Target, an S24 family peptidase from Methylosinus: MGFNGKTRAATPDAAQLIRSTGFSMAPTIADRALIMVDRFSRDVVDGEIYVVSLGDEVRIKRVHKAISGKITLESDNDDKRLFPDEELSPADSMQLRVRGRAFWTEKEL

Starting binder, a nanobody: DVQLQASGGGSVQAGGSLRLSCVASQNIDDFFFMGWYRQVPGSQRERVALISRSRIYYAGSVEGRFTISRDNAKNSIYLQMNNLKPEDSAVYYCRALGRSSYWGQGTQVTVSS

Backbone model:
């Protein structure tokens, strides 16, 4: 038995619908899109999309974890002037709360 | 594999009501959500309402007029559509999201002015 892939299979009782706001993850997640989040998937798998919080601010970002342990929060939007990637300090990495993995999205239809 | 059977469409005058039903071939608690989409020929399929175990979503255009519900014992969801308008005319499709996305056959709703 076991989970042989990088991420856990989501289950209906762990999943929650939320609505995105903004364009930082466009085109991967559109503004006002619906998102399904697996609230039990909180261990970072490099390159997956998570709902995270740092302090009061909740964000949806692609999370990268380097071999060094360094965490980078990537905005999928290519406009890096408006939506820069965020390389976290070690202190911020320790305070980052991972709330769940986004595994499904559908733009406003 | 998964079968979804939609029914309850028909013709009605503006201001009228219809109730759509969708029966799944398995326990609906096994889906992330079920819901209703609609499509007018020549347009993209539009999301109308979704229901999960803990959350309900409505499109802004139907909120307050339509009510989605589920009956686990009958493996079914329903869409009560009140105060229907001509712009609600479409083919309505039931959907379930599980390991993949499953779609039922459409049921036509026609609202005359």
């Amino acid at each position: 038995m076991g989970f042989n892939g990088k991420t856990r299979a989501a289950t209906p009782d762990a999943a929650q619908l939320i609505r995105s706001t903004g364009f930082s993850m466009a085109p991967t997640i559109a503004d006002r899109a619906l998102i399904m989040v697996d609230r039990f998937s909180r261990d970072v798998v490099d390159g997956e999309i998570y709902v995270v919080s740092l302090g009061d601010e909740v964000r949806i970002k692609r999370v990268h974890k380097a071999i060094s342990g360094k965490i980078t929060l990537e905005s999928d939007n290519d406009d890096k002037r408006l939506f820069p990637d965020e390389e976290l300090s070690p202190a911020d990495s320790m305070q980052l709360r991972v709330r769940g993995r986004a595994f499904w999205t559908e733009k406003e239809l | 594999d998964v079968q979804l059977q939609a029914s309850g469409g028909g013709s009605v005058q503006a201001g009228g009501s219809l109730r759509l039903s969708c029966v799944a071939s398995q326990n609906i608690d096994d889906f992330f959500f079920m819901g209703w989409y609609r499509q007018v020929p020549g347009s993209q399929r539009e999301r109308v309402a979704l229901i999960s175990r803990s959350r309900i979503y409505y499109a802004g255009s139907v909120e307050g007029r339509f009510t989605i519900s589920r009956d686990n014992a009958k493996n079914s969801i329903y869409l009560q559509m009140n105060n229907l308008k001509p712009e609600d005319s479409a083919v309505y499709y039931c959907r379930a999201l599980g390991r993949s996305s499953y779609w039922g056959q459409g049921t036509q709703v026609t609202v005359s002015s």

The site combines a short target helix at Pro12 and Asp13, strands bearing Leu34, Met36, Phe103 and Trp104, and a charged tail. Numbering runs sequentially along each chain, without an antibody scheme. All structures and binding changes here are computed, not measured. Each step mutates the running best, initially the starting binder.

In the binder's CDR1, Phe32 nestles against target Ala10, Thr11, Pro12, Ala15 and Phe103, while Gly98 in CDR3 has no steady partner. Is F32N+G98S a gain, a loss or neutral for binding?

Result: A large predicted loss, with no reliable docking. Small, polar asparagine probably cannot cover this largely nonpolar patch.

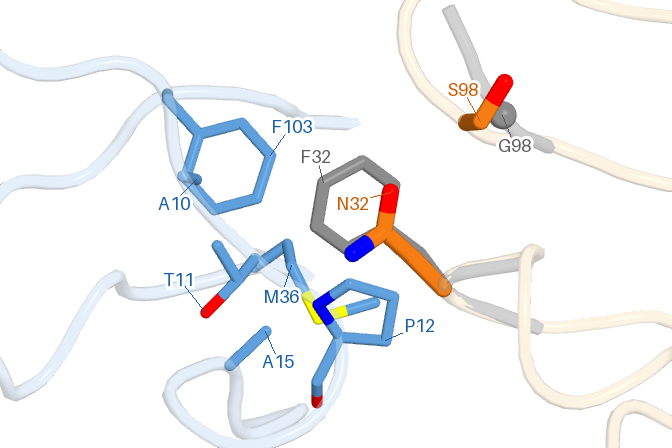
F32N+G98S overlaid on the earlier pose near target Pro12 and Phe103, with old side chains gray, new ones orange and target residues blue. These views use one predicted model apiece and draw its polar contacts as dashes; the text follows the consensus of the predictions, so the two can differ.

Beside Phe32, the binder's Phe33 rests on target Met36 and Trp104, and its Leu97 also meets Trp104. Does F32K+F33R+L97V disrupt association?

Result: Yes, severely, in the prediction. No convincing complex forms, plausibly because two positive charges now face a greasy surface.

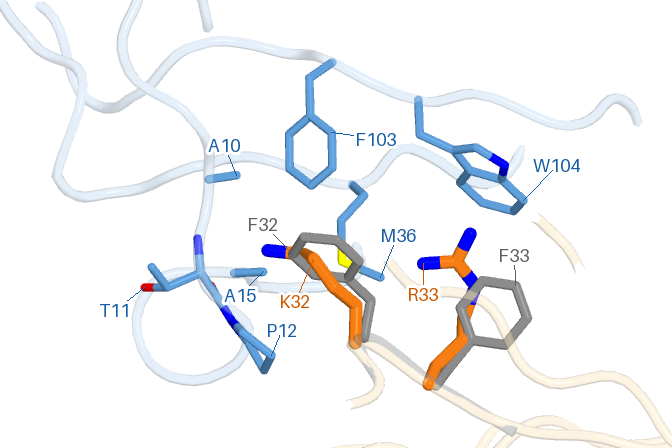
F32K+F33R overlaid on the earlier pose, by target Phe103 and Trp104.

Tyr57 in the binder's CDR2 leans on target Leu34 and hydrogen-bonds to target Glu108, while Phe32 covers its patch. Would binding be better or worse after F32M+Y57M?

Result: Much worse, as modelled, and the placement is uncertain. Methionine keeps both positions hydrophobic, so ring shape or the lost hydroxyl may matter.

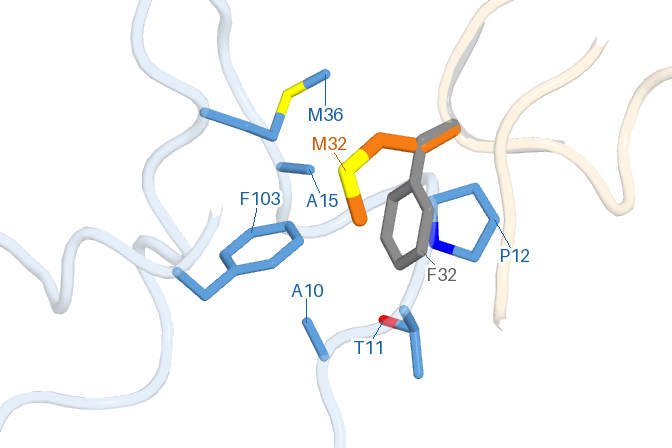
F32M overlaid on the earlier pose, by target Pro12 and Phe103.

The binder's Arg53, in CDR2, lies against target Pro12 and Asp13, and Leu97 against target Trp104. Suppose R53K+L97N were present: would it be a poorer binder?

Result: Yes, a far poorer one is predicted, without a dependable pose. Lysine preserves the charge, making the loss of nonpolar cover on the tryptophan a likelier cause.

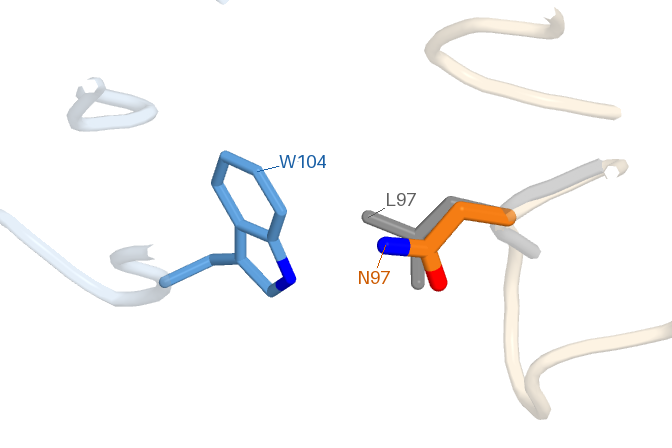
L97N overlaid on the earlier pose, by target Trp104.

The binder's Asp30, in CDR1, only grazes target Pro12, next to where Arg53 sits. Which way does binding move with D30V+R53N?

Result: Upward: predicted binding improves, and this becomes the running best. Val30 stays peripheral, while Asn53 hydrogen-bonds to target Asp13. The binder's Ser54 now meets target Gln16 and bonds to the Leu17 backbone, and its Arg55 shifts from Gln16 to Leu17. The shorter side chain may let CDR2 settle, though neither mutation is tested alone.

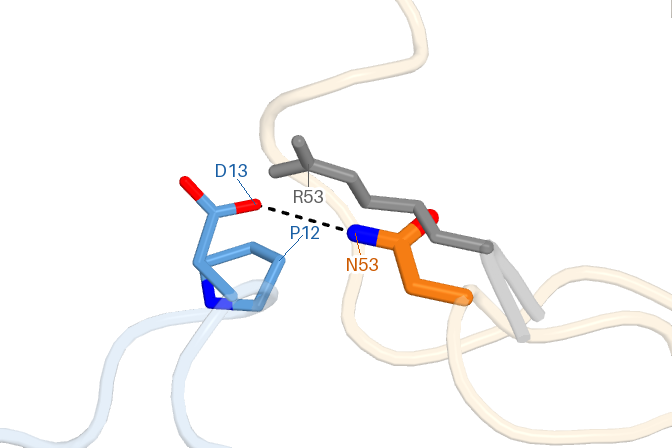
R53N beside target Pro12 and Asp13.

The binder's Asp29 brushes target Pro12, and Phe33 lies on target Trp104. Is D29R+F33W a gain, a loss or neutral?

Result: A large computed loss, leaving no trustworthy pose. Tryptophan may be too bulky here, although the charge reversal could contribute.

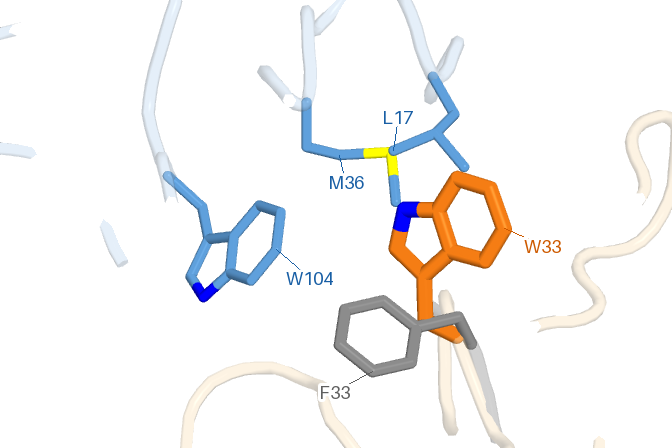
F33W overlaid on the earlier pose, by target Met36 and Trp104.

The binder's Phe32 now also reaches target Met1, while Asn53 and Ser54 bond to target Asp13 and Leu17. Does F32N+N53Q+S54P disrupt association?

Result: Yes, the model predicts severe disruption and cannot place the binder confidently. Besides the missing ring, proline removes a hydroxyl and may distort CDR2.

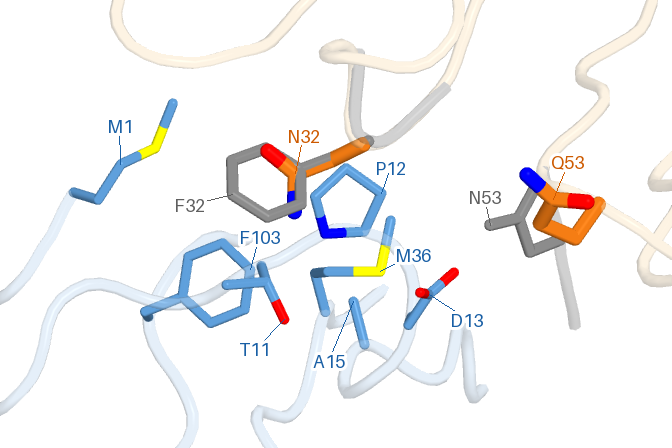
F32N+N53Q overlaid on the earlier pose, by target Pro12, Asp13 and Phe103.

The binder's Phe32 and Asn53 flank the target helix, and Tyr57 rests on target Leu34. Is binding better or worse after F32H+N53K+Y57R?

Result: Far worse by prediction, with docking unresolved. Histidine keeps a ring, but perhaps too polar a ring, and the two added charges cloud the explanation.

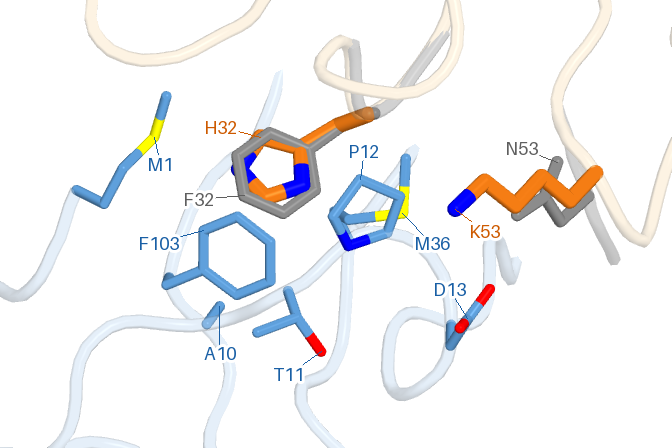
F32H+N53K overlaid on the earlier pose, by target Asp13 and Phe103.

The binder's Phe31 and Ser52 skim target Pro12 and Leu17 respectively, and Asn53 bonds to target Asp13. Would F31L+S52R+N53L make a poorer binder?

Result: Yes, a much poorer one is expected, and its pose is doubtful. Leucine cannot supply the side-chain hydrogen bond, and arginine may crowd the target strand.

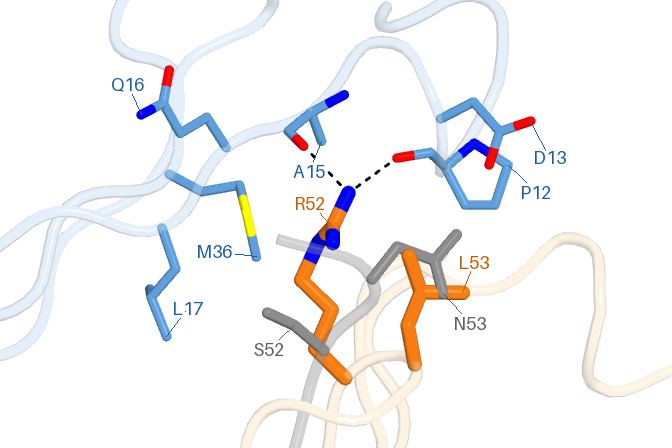
S52R+N53L near target Asp13, Gln16 and Leu17.

The binder's Gly98 and Arg99 hardly reach target Met1, whereas Phe32 sits against target Pro12 and Phe103. Which way does F32W+G98V+R99F move binding?

Result: Sharply downward in the model, with no credible complex. The larger ring at 32 may not fit, though the CDR3 mutations could also be responsible.

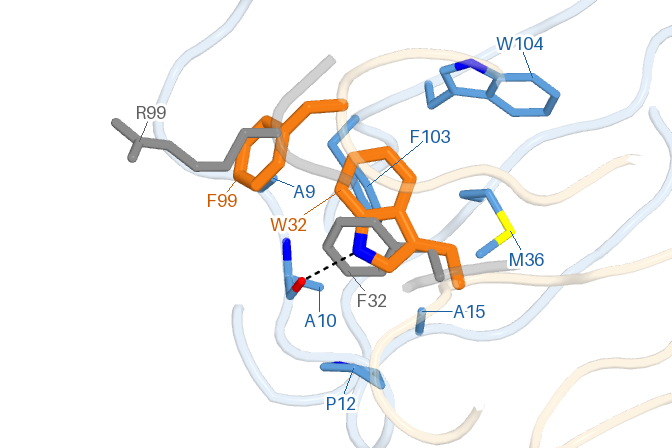
F32W+R99F near target Pro12, Phe103 and Trp104.

The binder's Phe33 and Tyr57 cover target Trp104 and Leu34, with Gly98 just reaching target Met1. Is F33D+Y57H+G98T a gain, a loss or neutral?

Result: A large predicted loss, and the binder finds no settled position. Burying aspartate against tryptophan is probably costly.

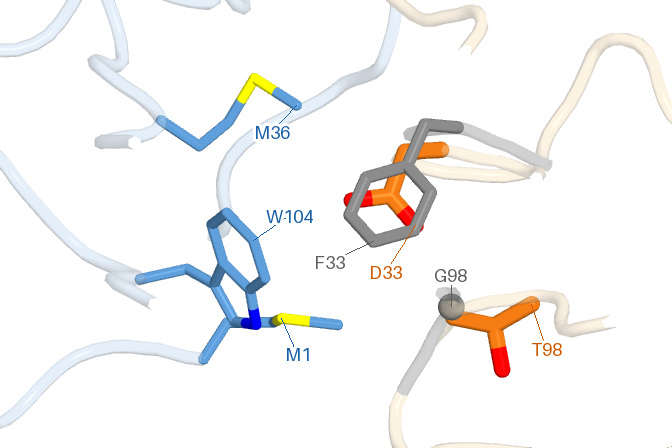
F33D+G98T overlaid on the earlier pose, by target Met1 and Trp104.

The binder's Phe32 and Phe33 contact target Phe103 and Trp104, and Ser54 bonds to the target's Leu17 backbone. Does F32M+F33Q+S54T disrupt association?

Result: Yes, badly, according to the prediction, which yields no firm pose. Threonine retains a hydroxyl, so suspicion falls mainly on losing both rings.

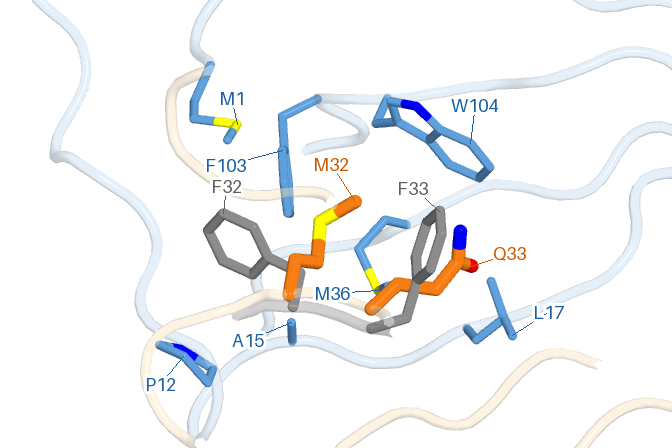
F32M+F33Q overlaid on the earlier pose, by target Phe103 and Trp104.

The binder's Arg95, in CDR3, forms a salt bridge with target Glu106; Tyr57 touches target Leu34, and Gly98 grazes target Met1. Is binding better or worse after Y57T+R95E+G98K?

Result: Worse, as computed. Thr57 keeps Leu34 and bonds to target Arg19, and Lys98 skims target Thr7. Glu95 has no steady partner, and the binder's framework Tyr37 and Arg47 lose hydrogen bonds to target Glu106 and Lys107. Repulsion between the glutamates likely loosens the tail.

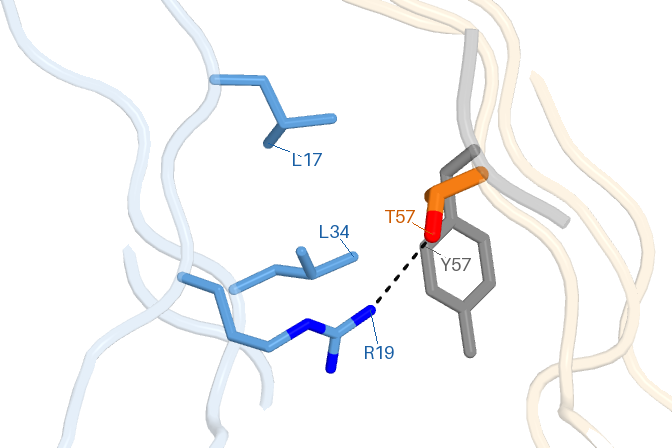
Y57T beside target Arg19 and Leu34.

The binder's Arg55 lies on target Leu17 and Leu97 on target Trp104, with Gly98 at the margin. Suppose R55G+L97F+G98S were present: would it be a poorer binder?

Result: No, a better one is predicted, and it becomes the running best. Gly55 makes no steady contact, Ser98 brushes target Phe3, and Phe97 meets Trp104. A broader ring against tryptophan is a plausible benefit, but the mutations share the credit.

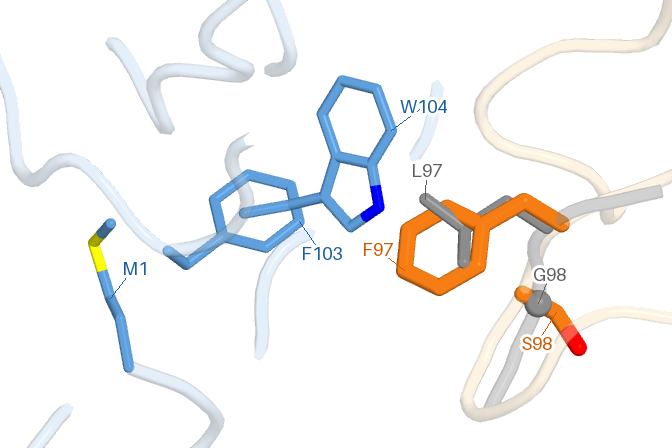
L97F+G98S near target Phe103 and Trp104.

The binder's Phe33 contacts target Met36 and Trp104, while Asp29 and Ser52 graze target Pro12 and Leu17. Which way does D29N+F33Y+S52I move binding?

Result: Steeply downward, by prediction. Asn29 and Tyr33 keep the old partners, and Ile52 presses on target Gln16 and Leu17. The binder's Ser54 leaves Gln16 and bonds to the target's Ala15 backbone, and the framework loses target Leu109. Added bulk may shift the binder, but the contacts hardly explain so large a drop.

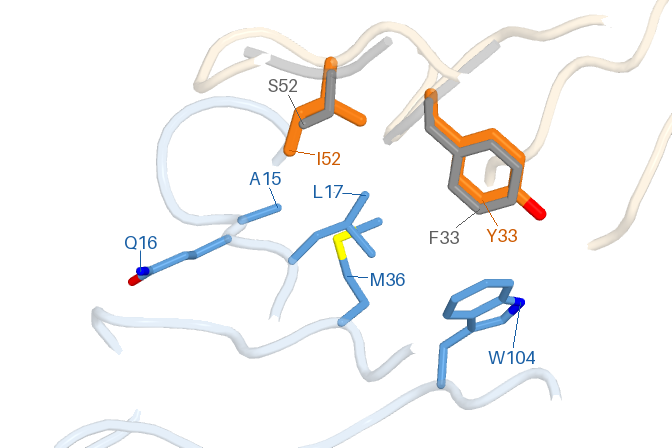
F33Y+S52I near target Leu17, Met36 and Trp104.

The binder's Ser54 meets target Gln16 and Leu17, Tyr57 spans target Arg19 and Leu34, and Phe97 lies on target Trp104. Is S54V+Y57W+F97W a gain, a loss or neutral?

Result: A large modelled loss, with no reliable arrangement. Valine lacks serine's hydroxyl, and two tryptophans may overfill the interface.

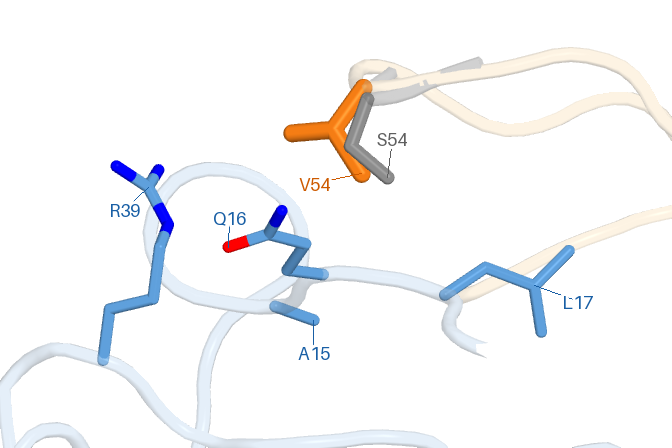
S54V overlaid on the earlier pose, by target Gln16 and Leu17.

The binder's Asn53 bonds to target Asp13, with Tyr57 and Phe97 placed as before. Does N53I+Y57W+F97M disrupt association?

Result: Yes, predicted association weakens. Trp57 and Met97 retain the old partners, but Ile53 merely rests on target Pro12 and Asp13. The binder's Ser54 trades target Gln16 and Leu17 for a backbone bond to Ala15, suggesting that CDR2 slips without asparagine.

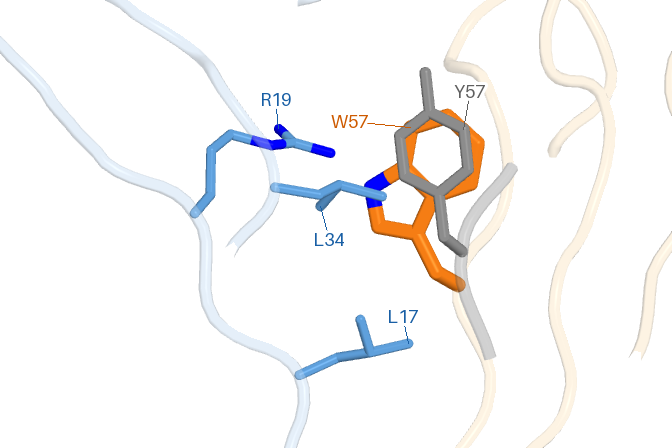
Y57W beside target Arg19 and Leu34.

The binder's Ser54 touches target Gln16 and Leu17, Tyr57 covers target Arg19 and Leu34, and Arg99 rests on target Phe3. Is binding better or worse after S54H+Y57Q+R99T?

Result: Worse, the model predicts. His54 hydrogen-bonds to target Arg39 and the Asp13 and Leu17 backbones, and Gln57 to target Arg19. However, Thr99 loses Phe3, and the framework packs less against target Glu106 and Leu109. The new polar bonds apparently do not repay the lost packing.

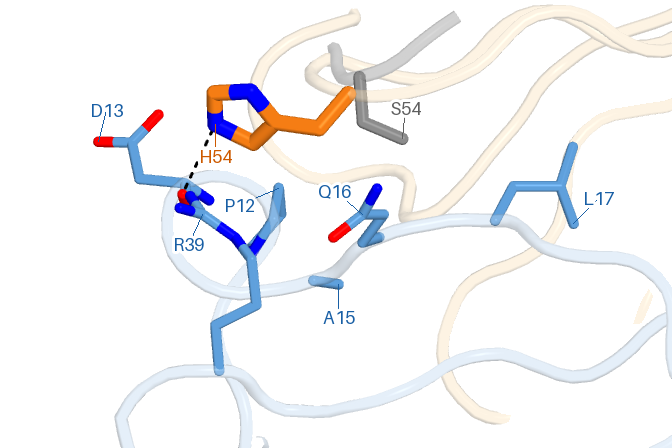
S54H near target Asp13, Leu17 and Arg39.

The best design overall carries D30V+R53N+R55G+L97F+G98S, has a confidently modelled interface, and is predicted to bind far better than the start: DVQLQASGGGSVQAGGSLRLSCVASQNIDVFFFMGWYRQVPGSQRERVALISNSGIYYAGSVEGRFTISRDNAKNSIYLQMNNLKPEDSAVYYCRAFSRSSYWGQGTQVTVSS

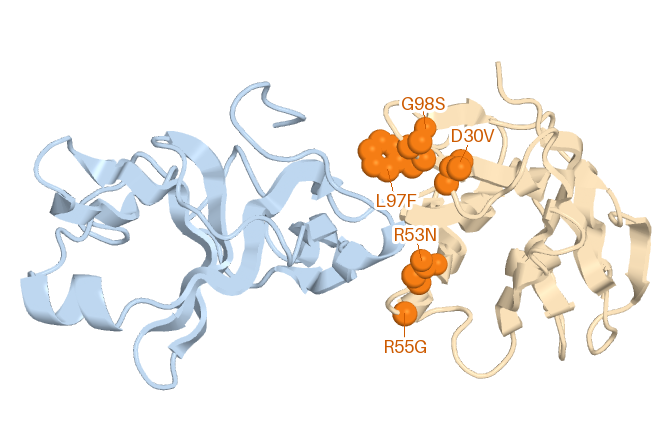
The final complex, target pale blue and binder pale orange, with changed side chains as orange spheres.

Since mutations always come in groups, preferences at single positions remain inferences. The predictions favor a nonpolar core of binder phenylalanines: Phe32 between the target's Pro12 region and Phe103, Phe33 on target Met36 and Trp104, and Phe97 on that same tryptophan. Every variant replacing Phe32 or Phe33 fares far worse, even with another aromatic.

Around this core, they favor compact polar side chains, with binder Asn53 bonding to target Asp13 and Ser54 to the target's Leu17 backbone. The binder's Tyr57 covers target Arg19 and Leu34, and its Arg99 meets target Phe3. At the target's tail, binder Arg47 and Arg95 pair with Glu106, helped by a hydrogen bond from Tyr37.

The predictions argue against charged or polar side chains in the core, extra bulk at binder position 52, an acid facing target Glu106, and trading away packing for more hydrogen bonds.